An aspartate on a helix of the target, an acyl carrier protein from the Patescibacteria group, lies amid a site that mixes acidic side chains with small nonpolar patches. The binder is a 94-residue minibinder that meets this site with its first and third helices. Every structure and outcome described here is a computed prediction rather than a measurement.

Target sequence: MTDTEILEEIKAIIEKQFGIEHENIEEDMELDQDLNITDLEIDDLISAIEYKYDIKIPEEKAADLVKVSDLVAYVYENINKTI

Starting binder sequence: SREEAARIEAELDALFREYRKVAFRLIGLLKQGFKDADEIEALLDELDAIAARIKAVVERISDPELREKRMQQYHARKADLERVRRALEAWRAQ

Backbone model:
């Protein structure tokens, strides 16, 4: 999958889970500062991503996923790996 | 000054990262329910302490729009902690 396709899918997850309109989600936005997704809510988002892409995001790595683009990059780099 | 503003933002970024790490530990316990109620309460107290430090640094921001944005982030965290505390209290009361 391309990073553009992954971005659109992650936007869809965010829109579905948090009611944030797709047009209000940009890749350079911070989940917390720009989208008002708190630490407790970010765990739900992380779990949805893990399920959708069949990947694991260790808790120590999850703390570093600050922007929408960080989520996209992690998924892009990890869905192409044999686990 | 610009240098002082940069130091304040770096301090806030570090505090929010510290908060997130502790919050993820709390989340791990919450997935198992409230059986570790004393540890959950201790983590809530730790998060309240970090949040108090965040608020103190936010009050030092001179740009009023930036200060309000960061204050809203602080309040969102406090609201989360209050919801978890109410759930813990309800669980203990049954």
């Amino acid at each position: 999958m391309t990073d553009t396709e992954i971005l659109e899918e992650i936007k869809a997850i965010i829109e579905k889970q948090f009611g944030i309109e797709h047009e209000n989600i940009e890749e350079d936005m911070e989940l917390d500062q720009d989208l008002n997704i708190t630490d407790l809510e970010i765990d739900d988002l992380i779990s949805a991503i893990e399920y959708k892409y069949d990947i694991k995001i260790p808790e120590e790595k999850a703390a570093d996923l600050v922007k929408v683009s960080d989520l996209v990059a992690y998924v892009y780099e990890n869905i192409n790996k044999t686990i | 000054s610009r240098e002082e503003a940069a130091r304040i933002e770096a301090e806030l970024d570090a505090l929010f990262r510290e908060y997130r790490k502790v919050a993820f530990r709390l989340i791990g316990l919450l997935k198992q329910g409230f059986k570790d109620a004393d540890e959950i309460e201790a983590l809530l107290d730790e998060l309240d302490a970090i949040a108090a430090r965040i608020k103190a640094v936010v009050e030092r921001i001179s740009d009023p729009e930036l200060r309000e944005k960061r204050m809203q982030q602080y309040h969102a965290r406090k609201a989360d902690l209050e919801r978890v505390r109410r759930a813990l209290e309800a669980w203990r009361a049954q």

That aspartate is Asp39, and the binder's Tyr19, Arg20 and Ala23 initially lie against it. Also on helix 1, Phe24 meets the target's Ala62, Ile27 rests on Leu40 and Asp43, and Lys31 pairs with Asp43. On helix 3, Arg77 forms salt bridges with the target's Asp32 and Asp39, while Asp80 hydrogen-bonds to Thr38.

## Trial 1: Phe16→Asp

Were the binder to take on Phe16→Asp, the predicted result would be essentially no change in binding. On helix 1, Phe16 only grazes the target's Asp32, and the aspartate only grazes Gln33. The binder's Gln73 gains a hydrogen bond to Asp32, but the Arg20–Asp39 salt bridge and Asp80–Thr38 hydrogen bond disappear. These shifts may offset one another. The starting sequence remains the working design.

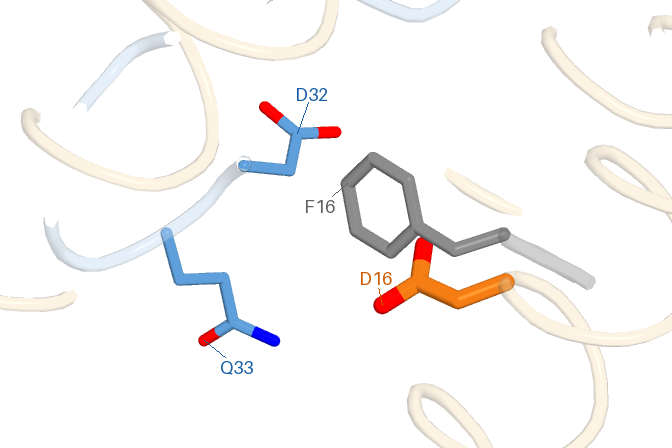
Phe16→Asp beside the target's Asp32 and Gln33, with the old side chain in gray, the new one in orange and target residues in blue. These views use one predicted model apiece and draw its polar contacts as dashes; the text counts only contacts that most of the models share.

## Trial 2: Asp80→Gln

Given Asp80→Gln, the variant is expected to fall short of the working design in binding the target. Asp80 hydrogen-bonds to the target's loop residue Thr38 and nestles against both Thr38 and Leu40. With glutamine, the binder cannot be placed reliably, so its contacts are unknown. A short carboxylate may suit the threonine hydroxyl better than a longer, neutral amide. Asp80 stays.

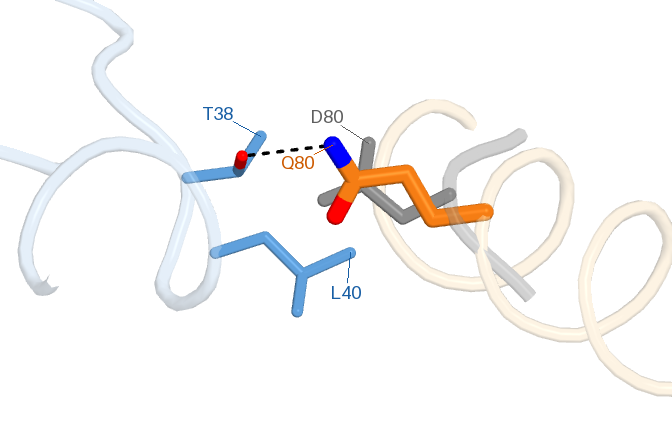
Asp80→Gln with the target's Thr38 and Leu40.

## Trial 3: Gln73→Asn

According to the structural model, Gln73→Asn increases binding to the target. On helix 3, the glutamine merely brushes the target's Asp32 and Gln33. Asparagine settles against Gln33 and hydrogen-bonds to its backbone and to Asn36, suggesting that the shorter side chain positions its amide better.

The binder's Phe16 now meets Gln33 and Lys69 bonds to the Asp34 backbone, although Asp13 approaches the similarly charged Glu30 of the target. The mutation enters the working design.

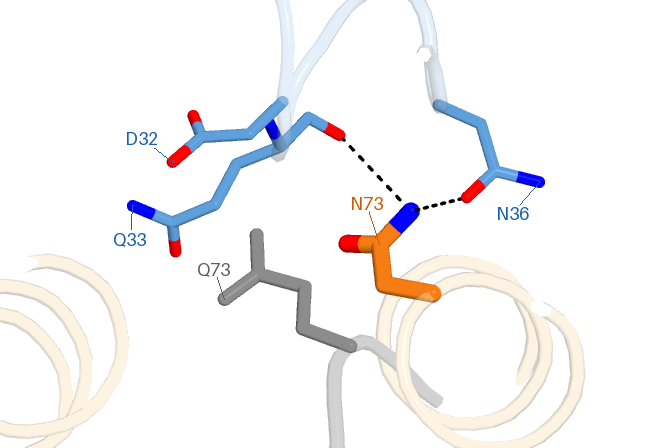
Gln73→Asn with the target's Asp32, Gln33 and Asn36.

## Trial 4: Phe16→Tyr

Were the binder to adopt Phe16→Tyr, the result would be a predicted loss of binding. Both rings lie against the target's Gln33, and the added hydroxyl finds no hydrogen-bond partner on the target. The binder's Lys69 loses its bond to the Asp34 backbone, and Asn73 no longer sits snugly on Gln33. The larger ring may disturb these helix 3 contacts. Phe16 is kept.

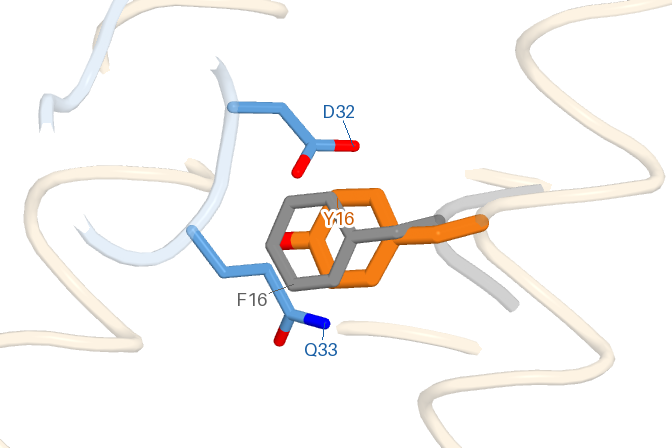
Phe16→Tyr with the target's Asp32 and Gln33.

## Trial 5: Asp80→Arg

Given Asp80→Arg, the variant is expected to bind far less well than the working design. A positive charge might seem suited to an acidic target, but this position faces the target's uncharged Thr38 and Leu40. Arginine, like glutamine, yields no dependable arrangement of the complex. Both are longer than aspartate and lack its carboxylate, and either difference could be responsible. The mutation is dropped.

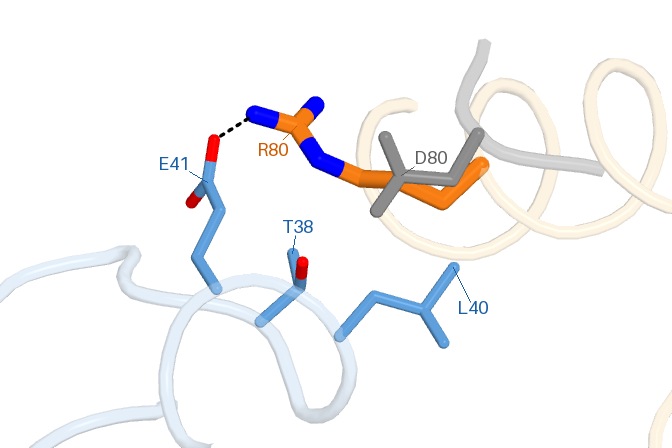
Asp80→Arg with the target's Thr38, Leu40 and Glu41.

## Trial 6: Phe16→Trp

According to the structural model, Phe16→Trp decreases binding. Despite its size, tryptophan makes only glancing contact with the target's Gln33, where phenylalanine rests firmly. The binder's Ile27 gains contact with Asp39 and Arg77 bonds to the Asp32 backbone, but Tyr19 leaves Asp39, Phe24 leaves Ala62, and Arg20 loses a bond to the Leu65 backbone. The bulky ring plausibly shifts how helix 1 sits. The working design is unchanged.

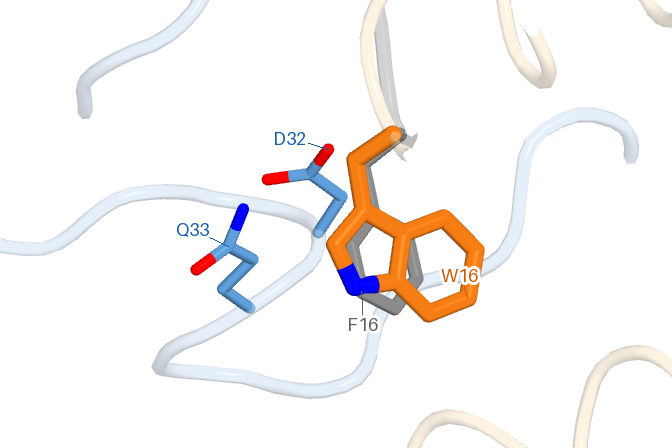
Phe16→Trp with the target's Asp32 and Gln33.

## Trial 7: Arg70→His

With Arg70→His, the predicted result is a loss of binding. From helix 3, Arg70 lies along the target's Gln33 and hydrogen-bonds to both its side chain and its backbone. Histidine, probably too short to do the same, scarcely reaches it. The binder's Asp13 also loses a hydrogen bond to Gln33, and Asp80 nears the target's negative Glu41. An added Arg77–Asp32 salt bridge does not appear to compensate, and Arg70 stays.

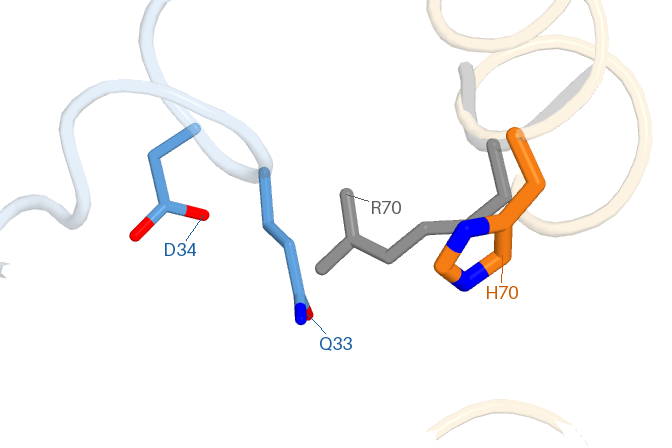
Arg70→His with the target's Gln33 and Asp34.

## Trial 8: Phe16→Met

Given Phe16→Met, the variant is expected to surpass the working design in binding by a wide margin. Methionine lies against the target's Asp32 rather than Gln33. Further along helix 1, Arg20 gains contact with the target's Val66, and Phe24 and Ile27 close onto Asp39, although hydrogen bonds from Asp13, Arg20 and Arg77 are lost. A slender, flexible side chain may let the helix seat more closely than the aromatic rings allow. Met16 is carried forward.

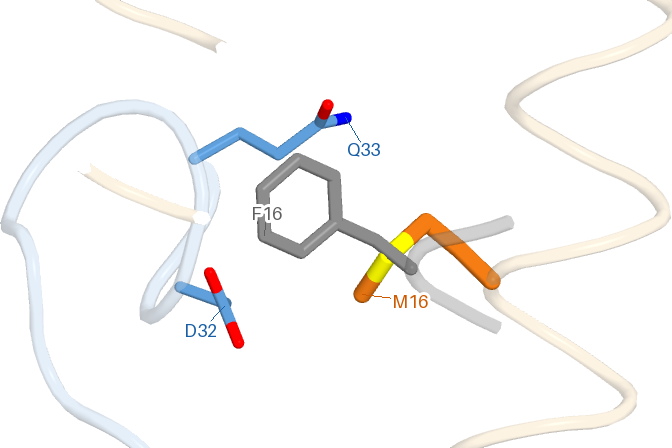
Phe16→Met with the target's Asp32 and Gln33.

## Trial 9: Ala23→Met

According to the structural model, Ala23→Met increases binding. Alanine, on helix 1, reaches only the target's Asp39, whereas methionine keeps that contact and extends to Leu40. Covering the leucine with a nonpolar side chain is the likely benefit, even though the binder's Met16 draws back from Asp32. Met23 joins Met16 and Asn73 in the working design.

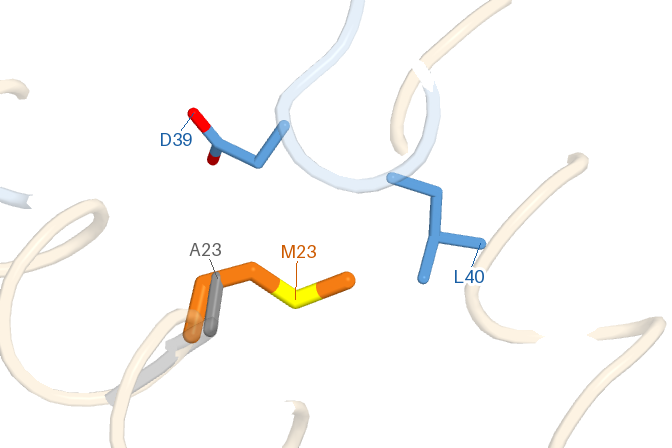
Ala23→Met with the target's Asp39 and Leu40.

## Trial 10: Phe24→Ile

Were the binder to take on Phe24→Ile, a loss of binding would be expected. Phe24 now spreads across the target's Asp39, Ile42, Asp43, Ile46, Ala62 and Ala63, while isoleucine retains only Ala63. The binder's Arg20 gains a salt bridge to Asp39, apparently too little in return. Nonpolar character alone seems insufficient here without the breadth of the ring, and Phe24 is retained.

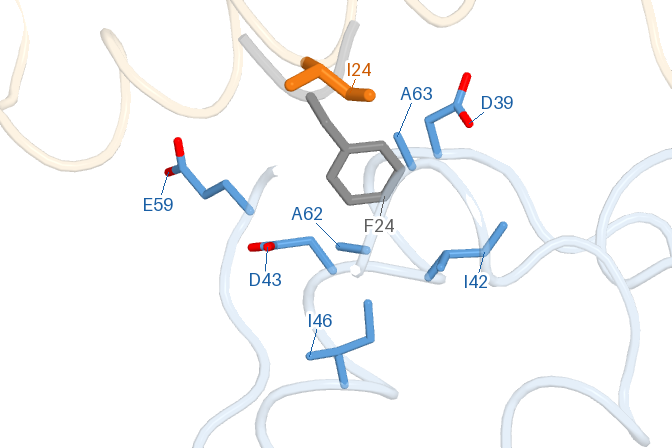
Phe24→Ile with the target's Asp39, Ile42, Asp43, Ile46, Glu59, Ala62 and Ala63.

## Trial 11: Arg20→Val

Given Arg20→Val, the variant is expected to fall far short of the working design. Arg20 hydrogen-bonds to the backbone of the target's Ala63 and leans on Val66. Valine touches Ala63, but its side chain cannot hydrogen-bond. The binder's Phe24 also loses Ile42 and Ile46, which suggests that arginine helps hold the ring over that nonpolar patch. Arg20 stays.

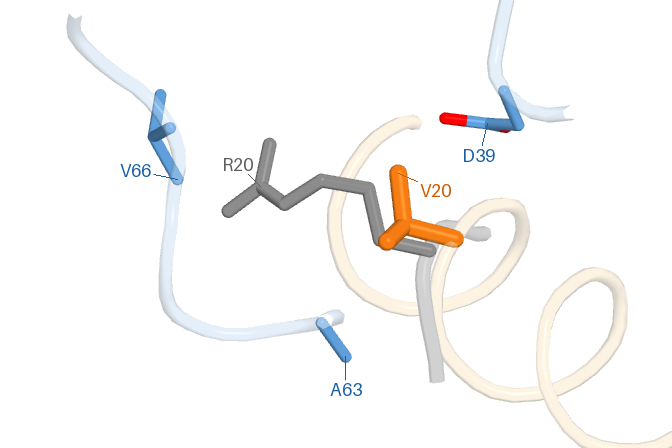
Arg20→Val with the target's Asp39, Ala63 and Val66.

## Trial 12: Arg70→Leu

According to the structural model, Arg70→Leu sharply decreases binding. Leucine still rests against the target's Gln33 but offers none of arginine's hydrogen bonds. The binder's Lys69 picks up the Gln33 backbone and a salt bridge to Asp34, while Arg20 trades Ala63 and Val66 for a salt bridge to Asp39. Together with histidine, this implies that position 70 needs both reach and hydrogen-bond donors. The mutation is not kept.

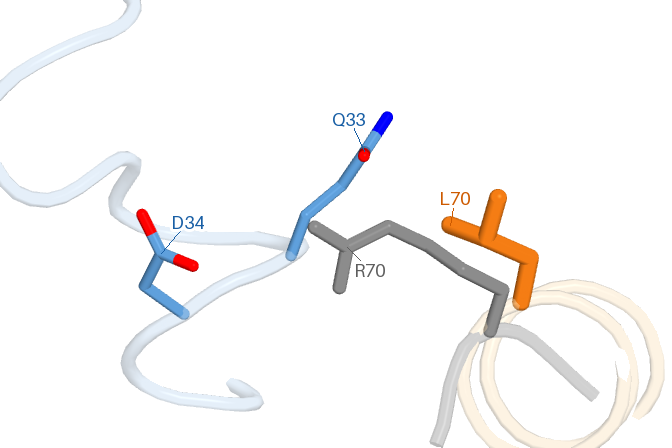
Arg70→Leu with the target's Gln33 and Asp34.

## Trial 13: Met16→Ser

Were the binder to adopt Met16→Ser, the predicted result would be a large loss of binding. Methionine by now only skims the target's Asp32 and Gln33, and serine skims Gln33, so direct contacts explain little. Elsewhere, the binder's Phe24 and Ile27 leave Asp39, and Arg20 exchanges its bond to Ala63 for a salt bridge to Asp39. Methionine may therefore act indirectly, by setting the lie of helix 1. It remains in place.

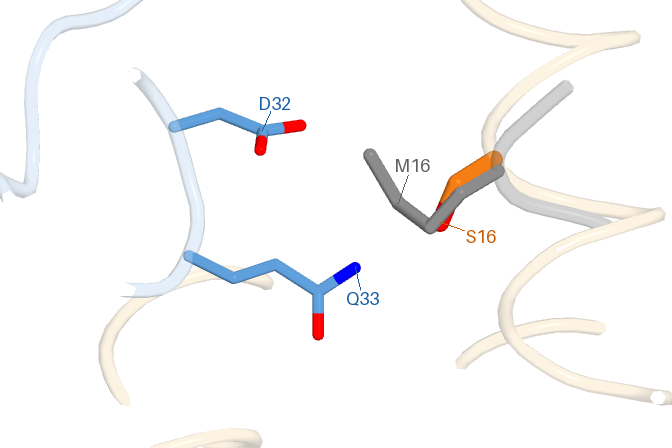
Met16→Ser with the target's Asp32 and Gln33.

## Trial 14: Arg77→Ala

Given Arg77→Ala, the variant is expected to bind much more weakly than the working design. Arg77 forms a salt bridge from helix 3 to the target's Asp32, whereas alanine has no charge and only faint contact with Thr38. The binder's Arg20 also slips off Val66. Losing a charge pair on this acidic surface is the probable cause, and Arg77 is retained.

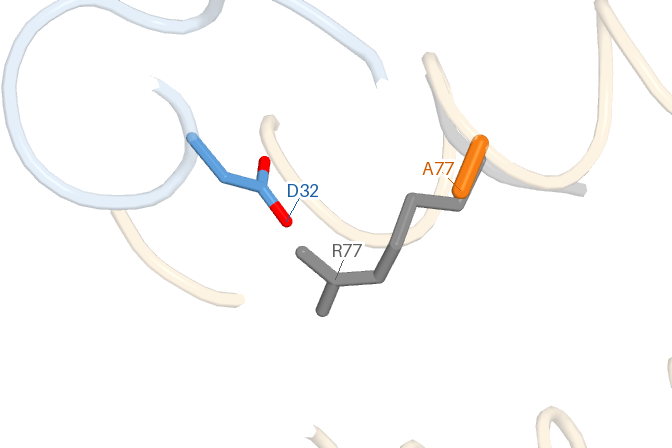
Arg77→Ala with the target's Asp32.

## Trial 15: Tyr19→Met

According to the structural model, Tyr19→Met greatly decreases binding. Tyr19 lightly touches the target's Asp39, and methionine makes no lasting contact. The binder's Arg20 gives up Ala63 for salt bridges to Asp32 and Asp39, the Arg25 backbone bonds to the target's Glu59, and Ile27 leaves Asp39. The tyrosine may support its neighbours on helix 1, since its own contact seems too slight to explain the loss. Tyr19 stays.

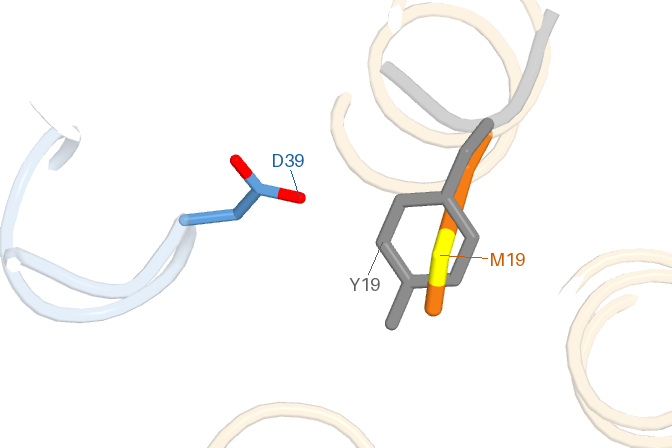
Tyr19→Met with the target's Asp39.

## Trial 16: Ala76→Thr

With Ala76→Thr, the expected result is a large loss of binding. Either residue, on helix 3, makes only marginal contact with the target's Thr38, so the local contacts do not account for the outcome. The binder's Phe24 leaves Asp39, and Arg70 loses its bond to the Gln33 side chain. Threonine is branched and less suited to helices than alanine, which could contribute. Ala76 is kept.

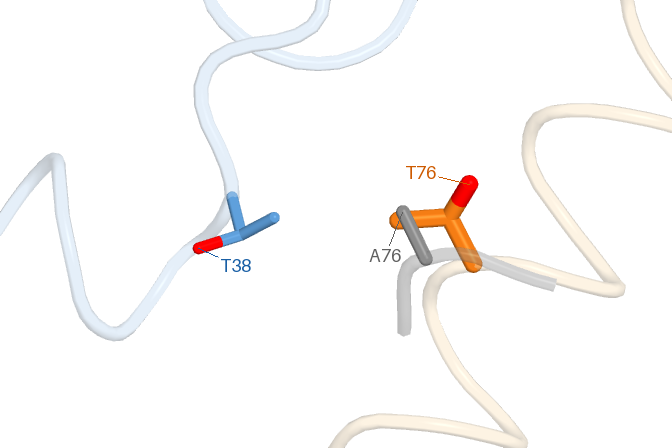
Ala76→Thr with the target's Thr38.

## Trial 17: Asp80→Arg

Given Asp80→Arg, now alongside Met16 and Met23, the variant is again expected to fall far short of the working design. Aspartate still engages the target's Thr38 and Leu40, while arginine leaves the binder's placement unresolved. The changes on helix 1 apparently do not make this position more tolerant, and Asp80 remains.

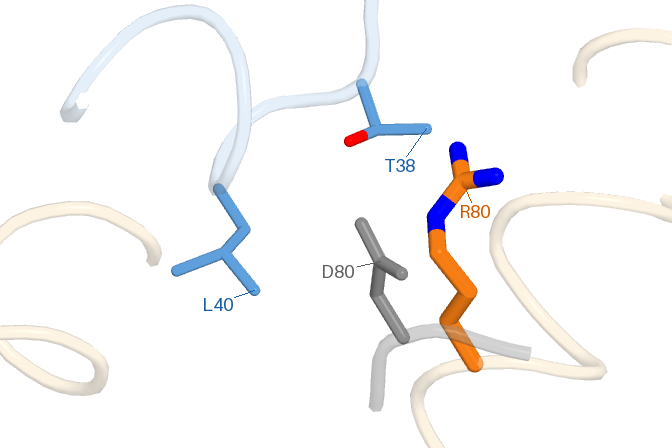
Asp80→Arg with the target's Thr38 and Leu40.

## What this target wants from a binder

The best design overall combines Phe16→Met, Ala23→Met and Gln73→Asn. It is predicted to bind far better than the starting design, with a confidently modelled interface.

Final binder sequence: SREEAARIEAELDALMREYRKVMFRLIGLLKQGFKDADEIEALLDELDAIAARIKAVVERISDPELREKRMQNYHARKADLERVRRALEAWRAQ

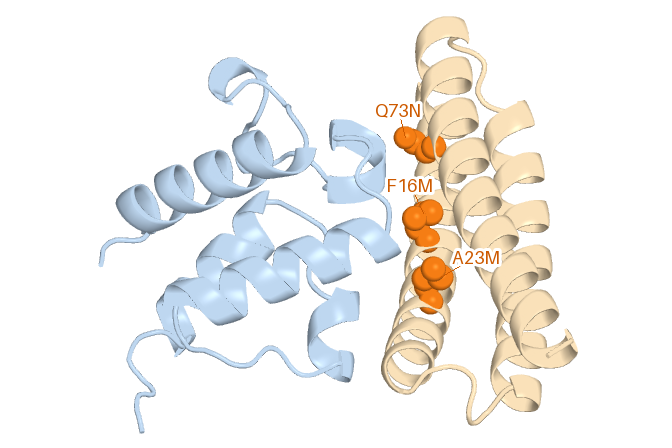
The final complex, with the target in pale blue, the binder in pale orange and the side chains that differ from the start as orange spheres.

On helix 1, the predictions favor broad nonpolar coverage: an aromatic ring at 24 over the target's Ile42, Ile46, Ala62 and Ala63, and methionine at 23 reaching Leu40. Arg20 adds a hydrogen bond to the Ala63 backbone. Met16 and Tyr19 are preferred despite little direct contact. Ile27 and Lys31 also engage the target, at Asp43, but are untested.

On helix 3, the predictions favor polar side chains of matched length: arginine at 70 for the target's Gln33, asparagine at 73 for Asn36 and Gln33, arginine at 77 for Asp32, and aspartate at 80 for Thr38.

They weigh against aromatic rings or serine at 16, shorter replacements at 20, 24, 70 or 77, threonine at 76, and longer side chains at 80. Extra salt bridges are not enough on this acidic target, since several variants that gain them while losing close fit elsewhere are predicted to bind less well.